Q: The target is a bacterial 4'-phosphopantetheinyl transferase domain-containing protein: MEILGVGTDIEIINSFRAKPYDGHKVLYNKIFSKAEISYCLNKNDSYASFAGKFCAKEAVIKAFKHTNLFDIISVEIINNANGEPEAFTNGNKLHCFLSISHTNDQALAFCVAYA

The starting antibody Fv, numbered sequentially along each chain, is: VH: EVQLQESGPSLVKPSQTLSLTCSVTGDSITDYFWSWIRKFPGNKLEYMGYINVKGIAYYHPSLKSRISITRDTSKNQYYLQLNSVTTEDTATYYCARDDDPYWGQGTSVTVSS VL: DIVLTQSPATLSVTPGDSVSLSCRASQSVDRVLHWYQQKSHESPRLLIKYAKKLESGIPSRFSGSGSGTDFTLSINSVETEDFGMYFCQQGYGNHYTFGGGTKLEIK

Modelled complex:
């Protein structure tokens, strides 16, 4: 297995709480897919979840910079049956390892792209 | 106020391609997700797919091999194309702003010889 | 696909009655269950999102409850404009699905 790239991103969760979805749908629609929005709104702390997904999308883009530049909306972060995040583009699973963490204040994601 | 209007043929022959247009006023189609839903005889509803703010479409897997959802931002329109139709595709087709109460009036499409 | 089973198929009532419509999912959809109303010759209208969040402009006589697999739409004191079809829809799975509907009709 060959490592093709790595990416990380960290975000302040309060940036998302300050602009909640119900009053900022146009902004969220430019960042998140329908599946991602539904997932995050179903969580107890929706805005920690949004920040986590955002971090994951940015980390993926950075890890795959060697191939093509992805728009953030074109990268979709979907949780599998075990709750683990996986990255997709146009419905196709990307070959990467992805991890998301957060505190009360910040979210972080780490992505390793492989061949 | 957001308004959606479906247009297209009311009769399509089997094996042909069904093409529908949704014309949107009151919103830019680049600001929201836009979907196609159909209602079969017998009142069964099926969510067919949607198109996101960047023009990337997502489809129900049962339709994925023959469905296409596209848009033209200069006309503020988005489109449904369904290939290789059969009589089982006879339905009322609706366009809608996804995750919202804004639906078109629906257009009835019959697939028949 | 997640199957949504609505019951009863038909419910005949007199205006002023209170009613409950059931939607059961084949597996948990958490709270991601929405309710639509469709009257004859009209488009579906969203009533309730996420099991219990009433949409703007929907009368307060409508309410929703439930989570997981069992959901209920309640109408307190049915009015003449409430007759029609009611559908539940899940947005939890990868492929959104609708229930088969309940017809609310005048007795």
């Amino acid at each position: 297995m060959e490592i093709l790239g790595v990416g990380t991103d960290i975000e302040i969760i309060n940036s998302f709480r300050a602009k909640p979805y119900d009053g900022h749908k146009v902004l969220y629609n430019k960042i998140f897919s329908k599946a991602e929005i539904s997932y995050c709104l179903n969580k107890n702390d929706s805005y920690a979840s949004f920040a986590g997904k955002f971090c994951a999308k940015e980390a993926v883009i950075k890890a795959f910079k060697h191939t093509n530049l992805f728009d953030i909306i074109s990268v979709e972060i979907i949780n599998n049956a075990n709750g683990e995040p996986e990255a997709f583009t146009n419905g196709n699973k990307l070959h990467c390892f992805l991890s998301i963490s957060h505190t009360n204040d910040q979210a972080l994601a780490f992505c390793v792209a492989y061949a | 106020e957001v308004q959606l209007q479906e247009s297209g043929p009311s009769l399509v022959k089997p094996s042909q391609t069904l093409s529908l247009t949704c014309s949107v006023t009151g919103d830019s189609i680049t600001d929201y997700f836009w979907s196609w839903i159909r209602k079969f005889p017998g009142n069964k509803l099926e969510y067919m797919g949607y198109i996101n703010v960047k023009g990337i479409a997502y489809y129900h897997p049962s339709l994925k091999s023959r469905i296409s959802i596209t848009r033209d931002t200069s006309k503020n329109q988005y489109y449904l194309q369904l290939n290789s139709v059969t009589t089982e595709d006879t339905a009322t087709y609706y366009c809608a702003r996804d995750d919202d109460p804004y639906w078109g009036q629906g257009t009835s499409v019959t697939v028949s010889s | 696909d997640i199957v949504l089973t609505q019951s009863p198929a038909t419910l005949s009532v007199t205006p002023g009655d209170s009613v409950s419509l059931s939607c059961r999912a084949s597996q948990s959809v958490d709270r991601v269950l929405h309710w639509y109303q469709q009257k004859s010759h009209e488009s579906p209208r969203l009533l309730i999102k996420y099991a219990k969040k009433l949409e703007s402009g929907i009368p307060s006589r409508f309410s929703g409850s439930g989570s997981g697999t069992d959901f209920t739409l309640s109408i307190n004191s049915v009015e003449t404009e409430d007759f029609g079809m009611y559908f539940c829809q899940q947005g939890y799975g990868n492929h959104y699905t609708f229930g088969g509907g309940t017809k609310l009709e005048i007795k």

A: All structures and binding effects here are computed predictions, not measurements.

Q: Explain briefly how VH K54A changes predicted binding.

A: It boosts predicted binding, so this mutant becomes the baseline. In CDR-H2, alanine keeps the lysine's contact with target Ile73, suggesting that the long, charged side chain is dispensable. Elsewhere, VL Asn94 gains a hydrogen bond to target Glu76, while VL Asp30 and Val32 lose hold of target Asn42.

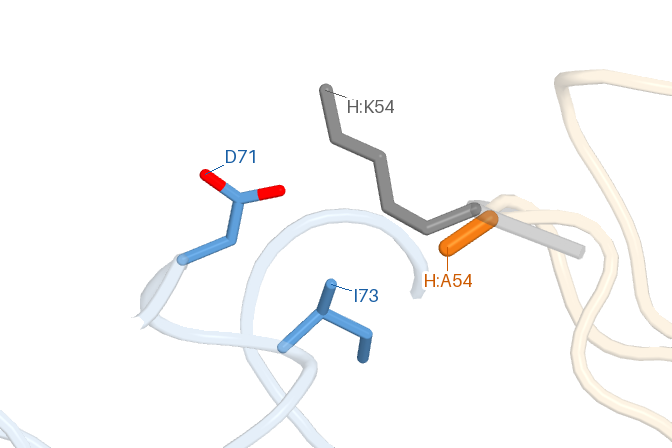
VH K54A near target Asp71 and Ile73, with the old side chain gray, the new one orange and target residues blue. The close-ups each come from a single predicted structure, whose polar contacts are dashed; the description keeps to bonds found in a majority of the models.

Q: Is binding better after VH D99F, or not?

A: No, it is predicted to be worse. In CDR-H3, the aspartate hydrogen-bonds to target Tyr21. Phenylalanine cannot, and lies against target Lys34, Ile37 and Ser38 instead. That packing apparently fails to make up for the lost polar contact.

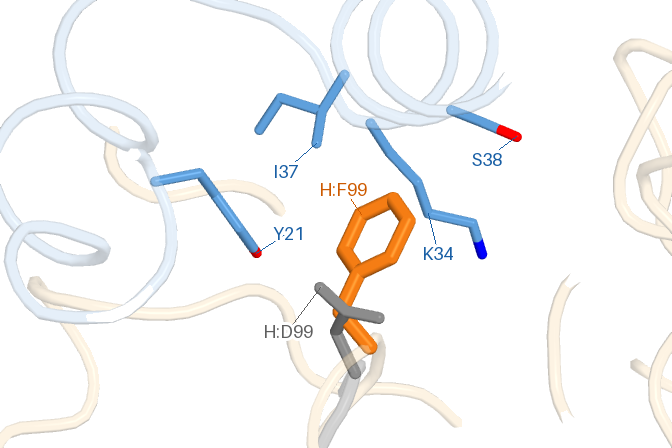
VH D99F with target Tyr21, Lys34, Ile37 and Ser38.

Q: Would dropping VH Y32I from the panel mean missing a better binder?

A: No, predicted binding declines. The CDR-H1 tyrosine rests on target Val26, whereas isoleucine only grazes target Asn29. The shorter, branched side chain probably lacks the reach.

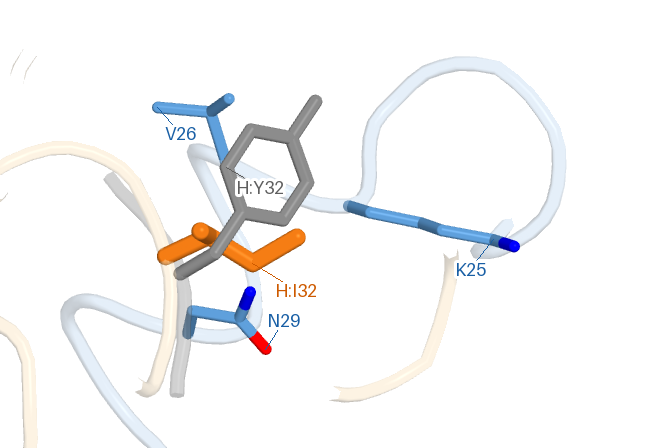
VH Y32I with target Lys25, Val26 and Asn29.

Q: What does VH V53T do to binding?

A: It improves predicted binding and joins the baseline. Threonine keeps the CDR-H2 valine's shape and its contact with target Asn29, but adds a hydrogen bond to that residue's backbone, a plausible source of the gain. It also touches target Lys30, which now forms a salt bridge with VH Asp31, and the VL contacts with target Asn42 return.

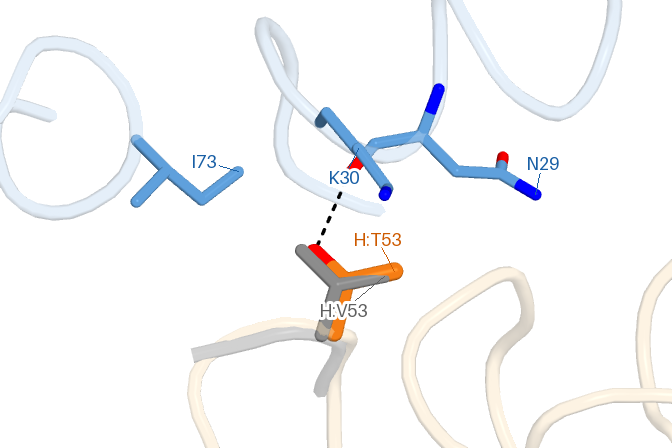
VH V53T with target Asn29, Lys30 and Ile73.

Q: Does VL Y50R bind better, or not?

A: Not better; the prediction is about the same, and the baseline stays. The CDR-L2 tyrosine leans on target Leu41, while arginine just brushes Leu41 and Asp22. The ring's packing seems to matter little.

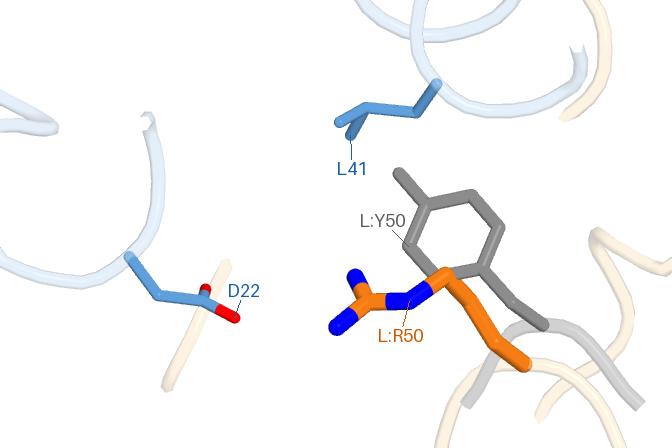
VL Y50R with target Asp22 and Leu41.

Q: If I skip VH F33L, do I miss a better binder?

A: No, predicted binding falls sharply. This CDR-H1 phenylalanine spans target Asn29, Ser33, Lys34 and Ile37, and leucine retains only Lys34. Being hydrophobic is apparently not enough without the broad, flat ring.

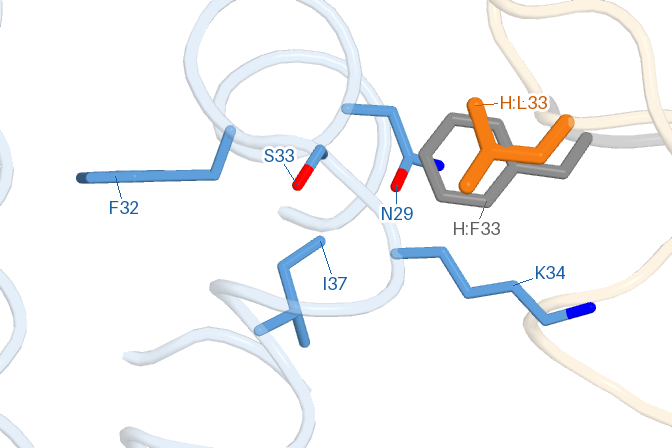
VH F33L with target Asn29, Phe32, Ser33, Lys34 and Ile37.

Q: How does VH Y32L change binding?

A: It erodes predicted binding. Leucine keeps the tyrosine's contact with target Val26 and adds Lys25, so simple loss of packing cannot explain it. Neighboring VH Asp31 does lose its backbone hydrogen bond to target Asn29, and leucine has no polar group to compensate.

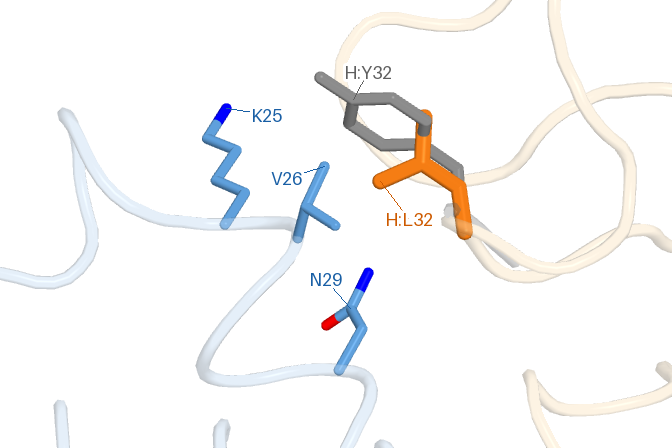
VH Y32L with target Lys25, Val26 and Asn29.

Q: Is binding better after VH Y32R?

A: Better, yes, as predicted, and it enters the baseline. Like leucine, arginine lies along target Lys25 and Val26, and VH Asp31 again loses its bond to target Asn29. But arginine makes its own hydrogen bond to Asn29. Long reach with a polar tip seems to outweigh having a positive charge near Lys25.

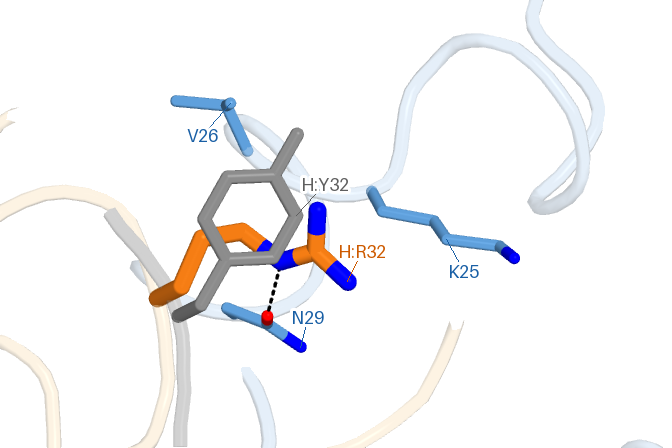
VH Y32R with target Lys25, Val26 and Asn29.

Q: Would leaving out VH F33L on this new baseline cost me a better binder?

A: No, it is predicted to bind far worse here too. Phenylalanine covers target Asn29, Ser33 and Lys34; leucine misses Ser33. VH Arg32 also loses its contacts with target Lys25 and Asn29, so the ring may help position its neighbor.

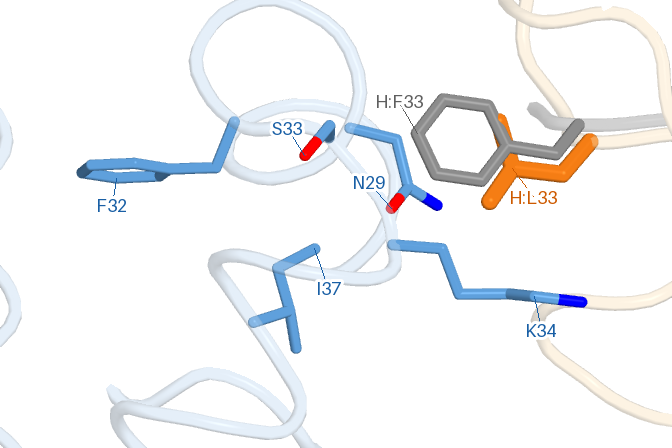
VH F33L with target Asn29, Phe32, Ser33, Lys34 and Ile37.

Q: Explain the effect of VH R32F.

A: It weakens predicted binding. Phenylalanine keeps only target Val26, giving up the arginine's packing on Lys25 and hydrogen bond to Asn29. VH Asp31 regains its backbone bond to that asparagine, which apparently does not suffice.

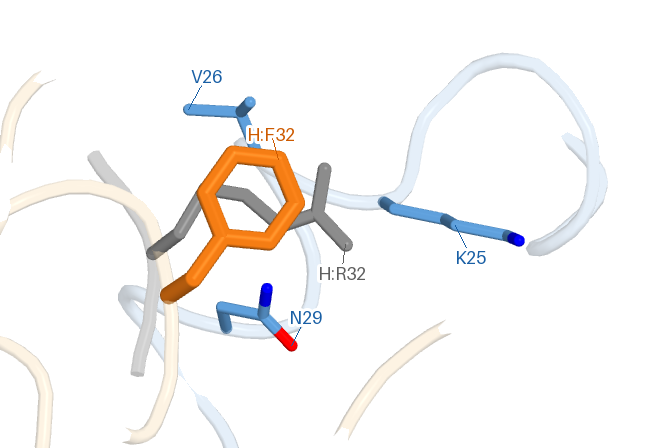
VH R32F with target Lys25, Val26 and Asn29.

Q: Is VL K53R an improvement, or not?

A: No, predicted binding is essentially unchanged, so the baseline keeps lysine. Both side chains form a salt bridge from CDR-L2 to target Asp22, and either positive charge seems to serve.

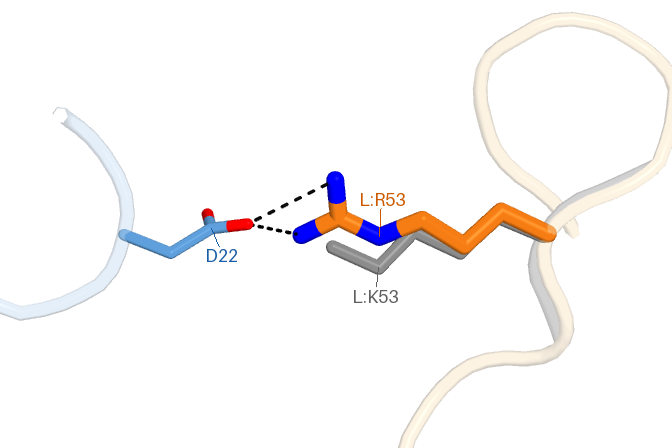
VL K53R with target Asp22.

Q: Would dropping VH R32Q + VL K53R mean missing a better binder?

A: No, predicted binding declines steeply. Glutamine is polar but shorter than arginine, and only skims target Val26 and Asn29. VL Arg53 also fails to hold the salt bridge to target Asp22 this time. Since VL K53R alone is neutral, suspicion falls on the glutamine, though the combination may matter.

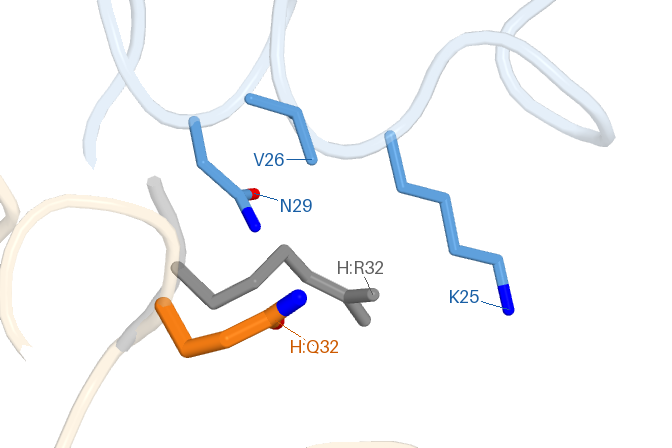
VH R32Q with target Lys25, Val26 and Asn29.

Q: How does VL G91I + N94Q change binding?

A: It greatly erodes predicted binding. Both replacements lie in CDR-L3. Isoleucine presses on target Lys34 and Ser38, where glycine hardly met Ser38. Glutamine loses the asparagine's hydrogen bonds to target Glu76 and the Ala35 backbone, and merely grazes Ile78. VH Arg32 loses its bond to target Asn29 as well. Added bulk may shift the Fv, but neither replacement can be singled out.

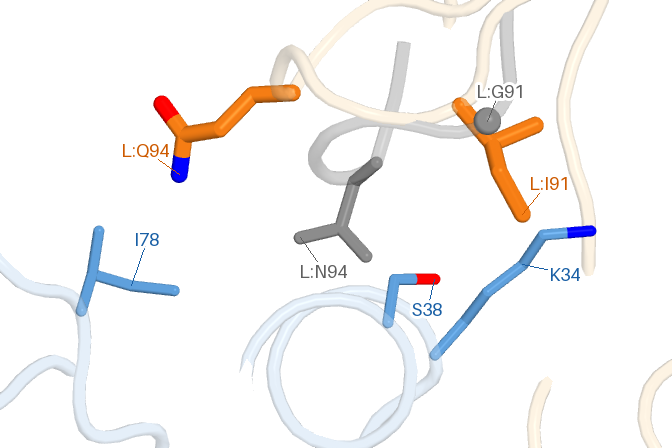
VL G91I + N94Q with target Lys34, Ser38 and Ile78, the old binder laid onto the new pose.

Q: Is binding better after VL V29I + H95P, or not?

A: Yes, it is predicted to be better, and both join the baseline. Neither position, in CDR-L1 and CDR-L3 respectively, steadily touches the target before or after, so direct contacts offer no explanation. The pair may adjust loop shape: VL Arg31 gains a hydrogen bond to the backbone of target Lys43, while VH Tyr47 trades its bond to target Lys34 for packing. Their separate contributions are unknown.

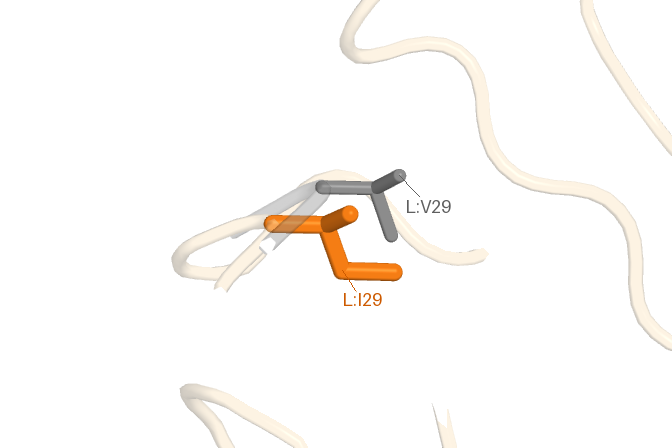
VL V29I, with no target residue close enough to be drawn.

Q: If I set aside VH T30W, am I missing a better binder?

A: No, its prediction is far worse. The CDR-H1 threonine makes only glancing contact with target Lys30. With tryptophan, the mutant cannot be placed reliably on the target, so its contacts are unknown and crowding is only a guess.

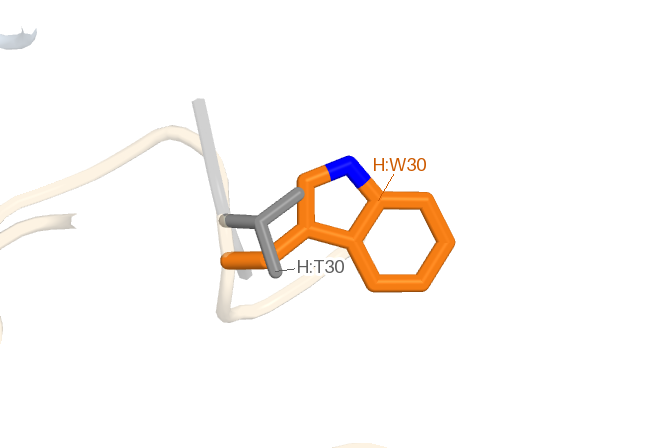
VH T30W, with no target residue close enough to be drawn.

Q: What does VH R32Y do to binding?

A: It lowers predicted binding, so arginine stays. The restored tyrosine touches only target Val26, losing Lys25 and the hydrogen bond to Asn29, although VH Asp31 recovers its own. VH Asp99 also loses its salt bridge to target Lys25. This again suggests that the position rewards packing and hydrogen bonding together.

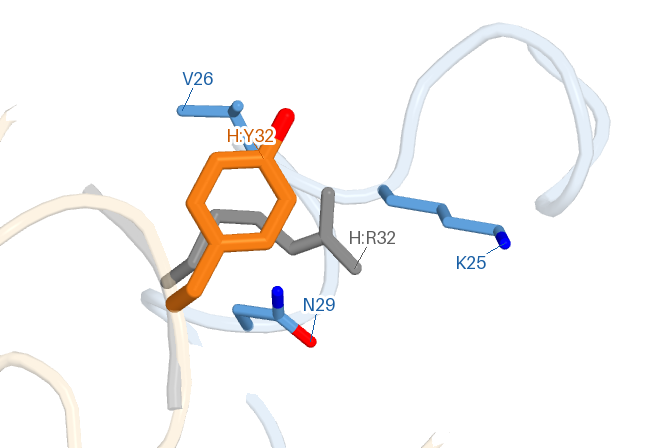
VH R32Y with target Lys25, Val26 and Asn29.

Q: Which design is best overall?

A: The one carrying VH Y32R + V53T + K54A and VL V29I + H95P. It is predicted to bind far better than the start, with a confidently modelled interface. Its sequence is: VH: EVQLQESGPSLVKPSQTLSLTCSVTGDSITDRFWSWIRKFPGNKLEYMGYINTAGIAYYHPSLKSRISITRDTSKNQYYLQLNSVTTEDTATYYCARDDDPYWGQGTSVTVSS VL: DIVLTQSPATLSVTPGDSVSLSCRASQSIDRVLHWYQQKSHESPRLLIKYAKKLESGIPSRFSGSGSGTDFTLSINSVETEDFGMYFCQQGYGNPYTFGGGTKLEIK

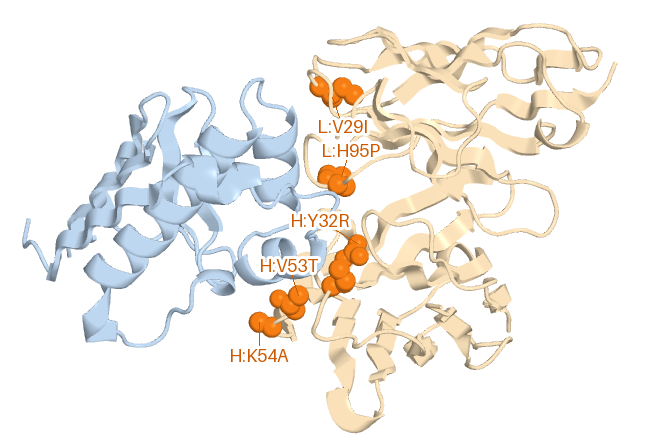
The whole final complex, with the target pale blue, the binder pale orange and side chains that differ from the start as orange spheres.

Q: What does this target want from a binder?

A: The predictions favor a close fit around target Asn29 and Lys34. That means an aromatic ring at VH 33, arginine at VH 32 to reach Lys25, Val26 and Asn29, and a small hydrogen-bonding threonine at VH 53. Alanine suffices at VH 54. Aspartates at VH 31, 98 and 99 pair with target Lys30, Lys34 and Lys25, respectively, though only position 99 is tested. VH Tyr47, VH Tyr50 and VL Tyr96 also surround Lys34.

On the VL side, residues 30 to 32 hold target Asn42, and Ile29 with Pro95 is favored as a pair. Position 53 accepts lysine or arginine opposite target Asp22, and position 50 tolerates tyrosine or arginine.

The predictions disfavor leucine at VH 33, aliphatic or aromatic replacements for VH Arg32, phenylalanine at VH 99, tryptophan at VH 30, and enlarging VL 91 and 94 together.